Edits to a helical minibinder against a bacterial DUF1993 protein

The starting design is a 91-residue minibinder that rests mainly on its second and fifth helices against the target, a bacterial DUF1993 domain-containing protein. All structures and binding outcomes here are predicted, not measured.

Target sequence: MLYDLTVVQFSKMLKNLNAIFDKAEAFAELKKVDMDVLLNSRLAADQFNLIRQVQIACDTAKVGVARLTGQLETAPKHDDSETTLAELRQRIASVLTYLEGFSEADFANAATIQISQPRWQGKYLTGYEFAIEHAIPNLYFHITTAYGILRHNGVEVGKKDYLGAMPYKAPIL

Starting design: SREIEFLNLAEEILKKNKRALVRMAAFFREMAKKGSDGAVEEVIRELKLTPEEEELSRRLLRLAKEKGLSYFEADRILVEVVDDPPDEKQR

This is the structural model for those sequences.
Amino acid sequence: MLYDLTVVQFSKMLKNLNAIFDKAEAFAELKKVDMDVLLNSRLAADQFNLIRQVQIACDTAKVGVARLTGQLETAPKHDDSETTLAELRQRIASVLTYLEGFSEADFANAATIQISQPRWQGKYLTGYEFAIEHAIPNLYFHITTAYGILRHNGVEVGKKDYLGAMPYKAPIL
Amino acid sequence: SREIEFLNLAEEILKKNKRALVRMAAFFREMAKKGSDGAVEEVIRELKLTPEEEELSRRLLRLAKEKGLSYFEADRILVEVVDDPPDEKQR
């Protein structure tokens, strides 16, 4: 259950983000816009720019799954040094590889694991609460914001690019 | 813990000026790239910080140094405060 909602869905959404960046590159080439202009764009002065949105989305996926499986100590480290699209794609690939290493069995205790951090001062969330209240909506928030920055700048992306391919089934006969 | 006072100051700044806090996160990100306190004036100039933002960056940097927080650690704390604000800041 949580495996599908996190590992599988976060991986799909990060792959969709890569495909959205393919369209952003085509747009930048067509319009003679420096890709760095897009990467440093933001929707509002009090929001993070596109680079930061992608970095946070990647961390939300990585740290979210690491917390749900009790593996935070061994999660790969990322130093937030990216300044180019190629570097952001490498970070996305790193997180996709990390997520690919998990199985449903790793999630056996995920719903009931106790998740805490120093800021919570001894309070905790269950893994289920952490997933539905924070990790899942936060991942979608940052990917949607990245989409929104690109769309606002004129990149021709839409809801189908964000949702990606649907796993339609054949009709029952 | 050594992070609590820094976190408390960041939350105080958030309540008054969220844009300033986003720019303080950018300040620490740039300081991390430069790697030295000697770059403070360069980073302030590059980011075109307002006089208020300059004061806040220096207060946060002084506290980070006092508590033994690296530029990277300070950046991470500021991102978390912006990303997960206290109550009453639902959008």

On binder helix 2, K18, R19, V22 and A25 cover the target loop carrying A45, D46 and F48, while R29 lies against target R52. On helix 5, V79 and V82 also meet target F48, and polar residues surround them: D75 pairs with target R52, R76 pairs with target D59 and D80, and D83 hydrogen-bonds to target N138 and H142. Binder L7, E11, E80 and D84 gather around target R119. Each mutant is made from the running best and compared with it, beginning with this design.

The D83F mutant is predicted to engage the target far less strongly than the starting design. The aspartate on helix 5 hydrogen-bonds to target N138 and H142, whereas the mutant has no reliable placement. A bulky ring that cannot make those bonds probably suits this polar spot poorly, and D83 stays.

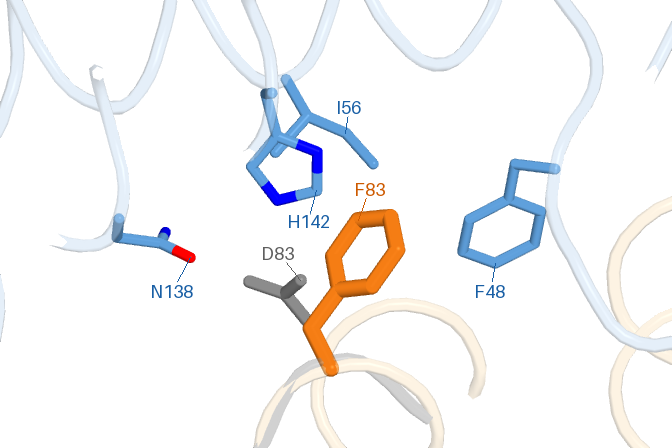
D83F laid onto the earlier design's pose, with the old side chain in gray, the new one in orange, and target F48, I56, N138 and H142 in blue. Throughout, dashed lines are the polar contacts of just the one model drawn; some don't hold up in repeat predictions, and the text doesn't count them.

Prediction places V22M far below the running best. The helix 2 valine sits against target D46 and F48, and with methionine the binding pose becomes uncertain. Both are hydrophobic, so the likely problem is shape, with a long side chain replacing a compact one in a close fit.

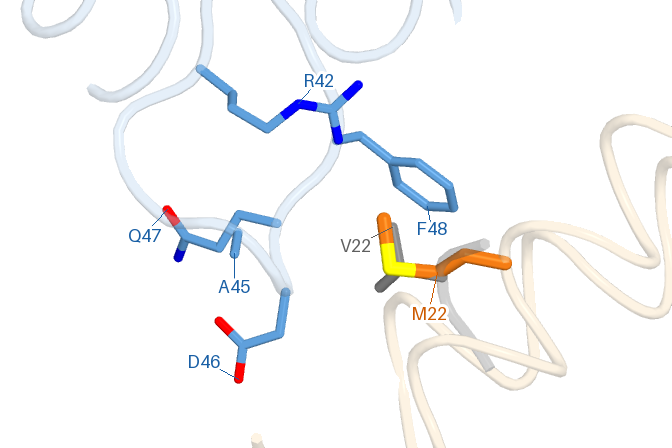
V22M beside target R42, A45, D46, Q47 and F48.

In the V79R mutant, the binder's modelled hold on the target is much weaker. V79 makes nonpolar contact from helix 5 with target F48 and I56. No dependable pose emerges for arginine, which would presumably have to bury a long, charged side chain against that hydrophobic patch.

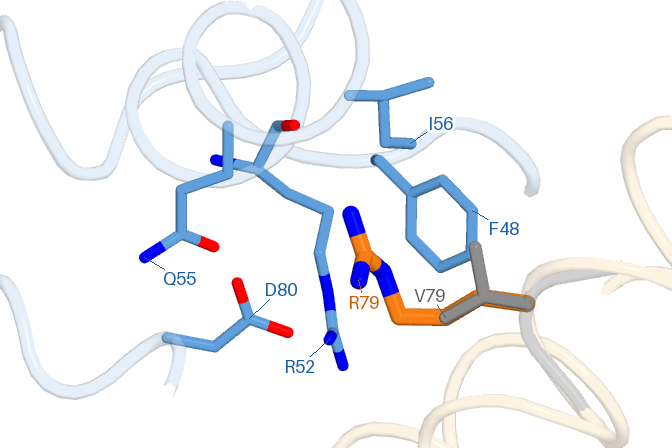
V79R superimposed on the earlier design's pose, with target F48, R52, Q55, I56 and D80.

K18Y is expected to destabilize the complex severely. The helix 2 lysine rests against target D46, and the tyrosine mutant cannot be placed with confidence. Although no salt bridge is modelled here, a positive side chain may suit the acidic neighbour better than a neutral ring does.

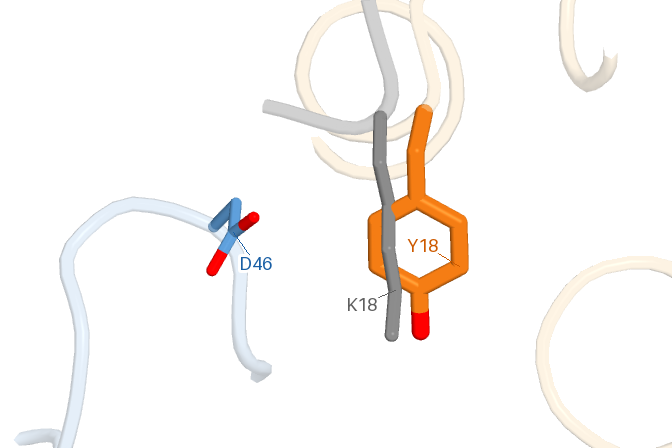
K18Y next to target D46.

The K18M mutant is predicted to bind less strongly than the running best. It too lacks a trustworthy pose, though the drop is smaller than with tyrosine. Methionine keeps much of lysine's length and flexibility, which suggests that the charge near target D46 matters as well as the shape. K18 is retained.

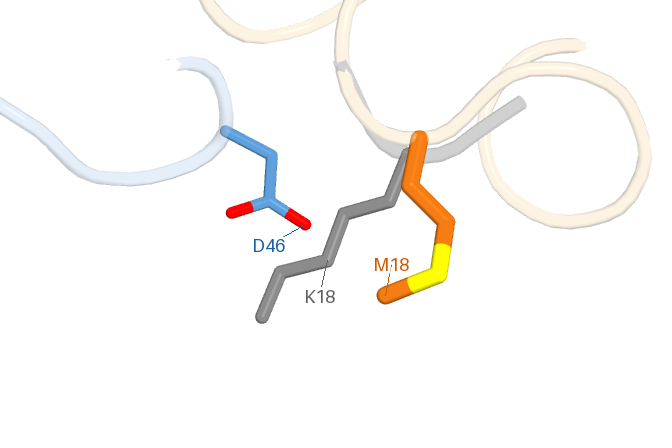
K18M next to target D46.

The computed ranking puts R76K above the running best. Lysine on helix 5 makes the same salt bridges to target D59 and D80 as arginine, and remains near the like charge of target R91. The contacts therefore do not explain the gain. R76K is carried forward.

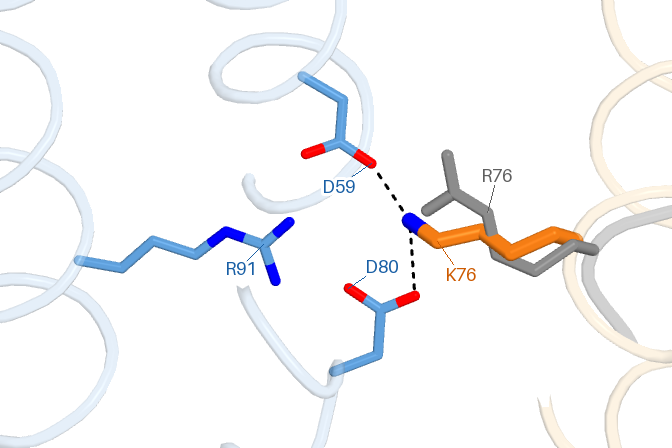
R76K among target D59, D80 and R91.

With R29N, the binder's predicted hold is stronger. In the running best, this helix 2 arginine leans on target R52 and hydrogen-bonds to the backbone of target D80. Asparagine keeps the hydrogen bond and removes a positive charge from beside R52, a plausible source of the benefit. Elsewhere, binder K33 gains contact with target S81, A25 loses its backbone hydrogen bond to target R52, and D83 loses its bond to target N138 and its packing against H142. The running best becomes R76K+R29N.

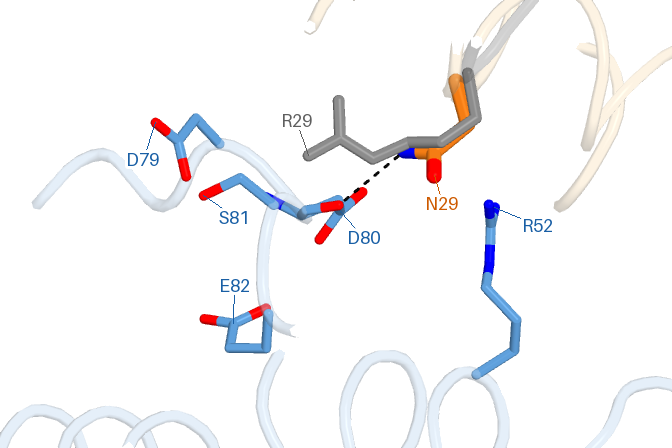
R29N with target R52, D79, D80, S81 and E82.

D75M is computed to destabilize the complex greatly. The helix 5 aspartate forms a salt bridge with target R52, and without it no convincing pose is found. That pairing appears to be worth more than any relief from removing a negative charge near target D80, so D75 stays.

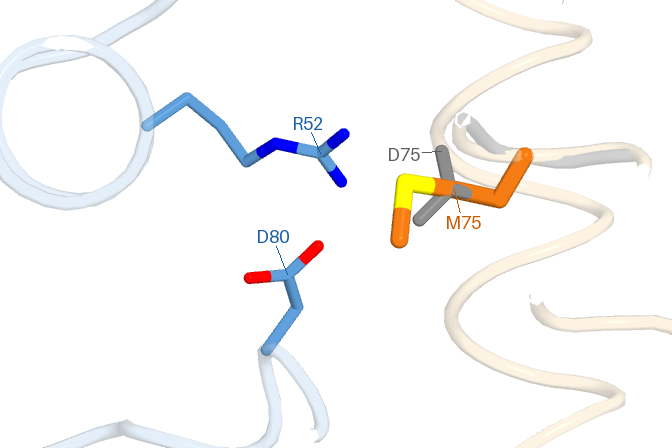
D75M laid onto the earlier design's pose, with target R52 and D80.

The A26D mutant is predicted to engage the target more strongly than the running best. Alanine makes no consistent contact, while aspartate reaches from helix 2 to form a salt bridge with target R42. Binder D84 also regains the salt bridge to target R119 seen in the starting design. These pairings likely outweigh the new proximity of binder R23 to the like charge of R42. The running best is now R76K+R29N+A26D.

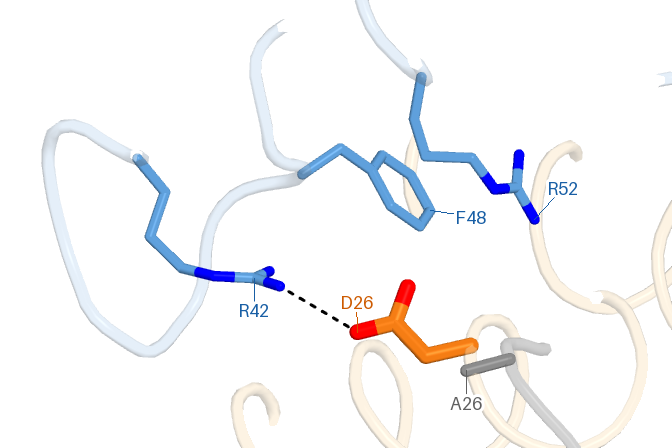
A26D with target R42, F48 and R52.

Modelling places K33L below the running best. The helix 2 lysine touches target S81, and leucine touches both S81 and T83, so added contact alone is no advantage. This polar loop includes target D80 and E82, and may prefer a positive neighbour to a hydrophobic one.

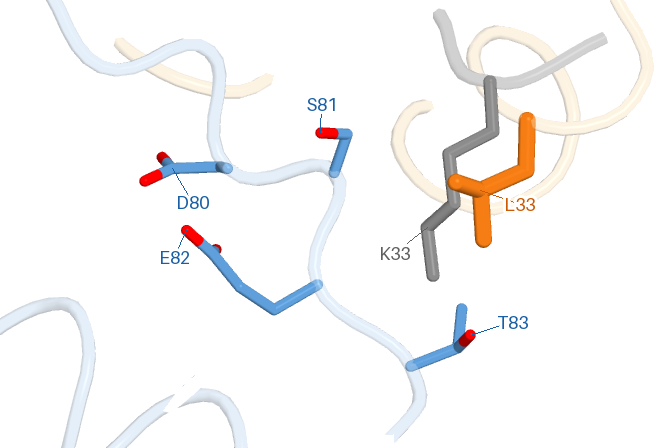
K33L beside target D80, S81, E82 and T83.

In the R19F mutant, the expected hold on the target is weaker. Arginine on helix 2 lies across target A45 and D46, but phenylalanine meets only D46. The like-charge approach of binder R23 to target R42 disappears, yet this seems too little to offset losing the A45 contact and a positive charge near D46.

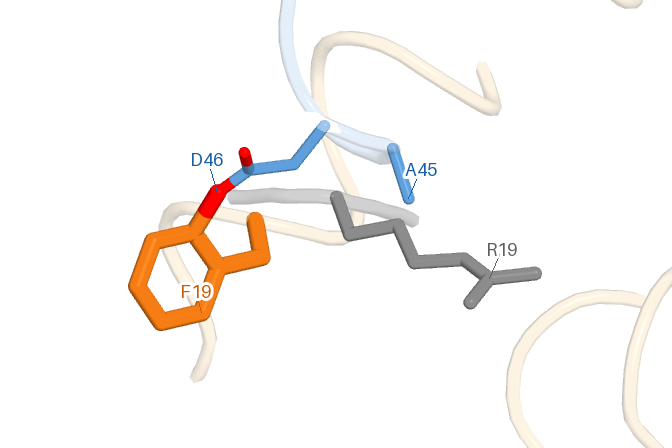
R19F beside target A45 and D46.

I4N leaves the predicted stability of the complex about unchanged. The helix 1 isoleucine only grazes target Q121, and asparagine has no lasting contact, as fits a peripheral position. A salt bridge appears between binder D26 and target R52 without a clear benefit, and the edit is not kept.

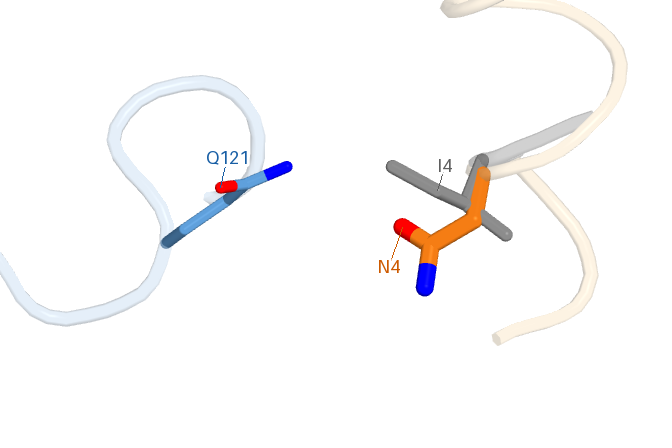
I4N near target Q121.

The I13V mutant is modelled to bind about as strongly as the running best. Neither side chain at this helix 1 position makes steady contact with the target, so trimming a methyl group probably changes little at the interface. I13 stays.

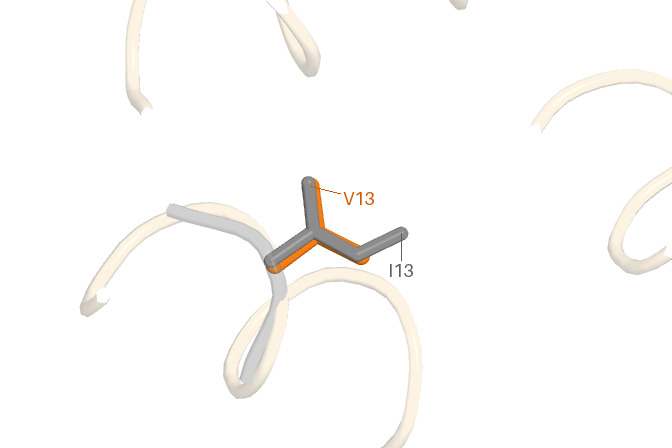
I13V, with no target residue close enough to be drawn.

Prediction ranks N29E far below the running best. Asparagine here rests against target R52 and hydrogen-bonds to the backbone of target D80. Glutamate gains a salt bridge with R52, and binder A25 recovers its backbone bond to that residue, but the D80 bond is lost, as is the contact of binder K33 with target S81. Glutamate cannot ordinarily donate a hydrogen bond and brings negative charge toward an acidic loop, which may cost more than the salt bridge returns.

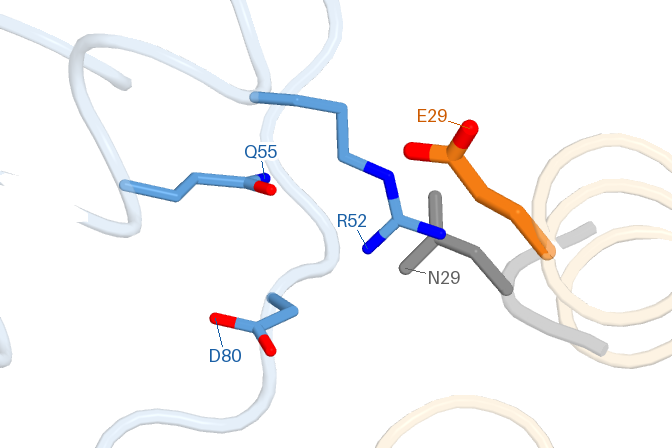
N29E with target R52, Q55 and D80.

In the N29W mutant, the binder's computed hold is essentially unchanged. Tryptophan preserves the contact with target R52 and the bond to the D80 backbone, and adds contact with target I51. Taken with arginine and glutamate, this suggests that the position favors an uncharged hydrogen-bond donor and is tolerant of size. With no clear gain, N29 stays.

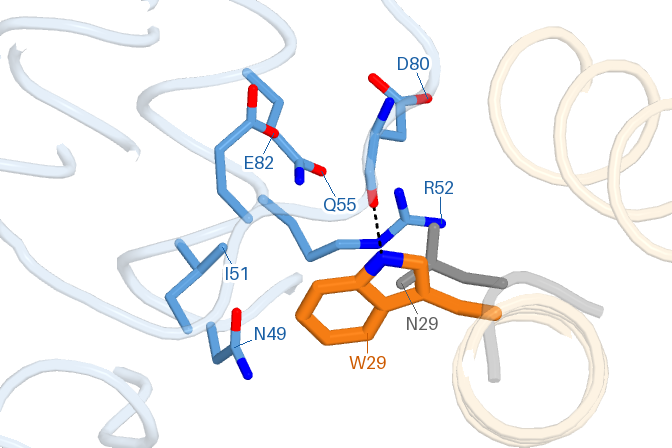
N29W among target N49, I51, R52, Q55, D80 and E82.

The best design overall is A26D+R29N+R76K, which ranks far above the starting design and has a confidently predicted interface.

Final design: SREIEFLNLAEEILKKNKRALVRMADFFNEMAKKGSDGAVEEVIRELKLTPEEEELSRRLLRLAKEKGLSYFEADKILVEVVDDPPDEKQR

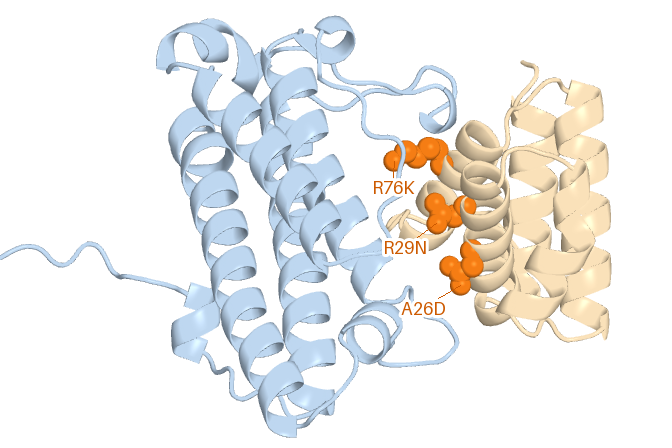
The whole final complex, with the target in pale blue, the binder in pale orange, and the side chains changed by A26D+R29N+R76K as orange spheres.

Against this target, the predictions favor a compact hydrophobic centre surrounded by matched polar groups. Binder V22, A25, V79 and V82 cover target F48, with V79 also reaching I56. Valine is preferred to the larger residues tried at 22 and 79, while 25 and 82 are untested. Around that centre, the favored binder residues are aspartate at 75 for target R52, at 26 for target R42 and at 83 for target H142, with lysine at 76 for target D59 and D80. Binder position 29 does best with a neutral donor to the target D80 backbone, either asparagine or tryptophan. Positive side chains are favored at binder 18 and 19 beside target D46, and at 33 beside target S81, whereas the edits at 4 and 13 make little difference.

The predictions argue against adding bulk or charge to the central valines, exchanging the charged interface residues for hydrophobic ones, or placing either charge at binder position 29, where a side chain has both target R52 and the acidic D80 loop as neighbours.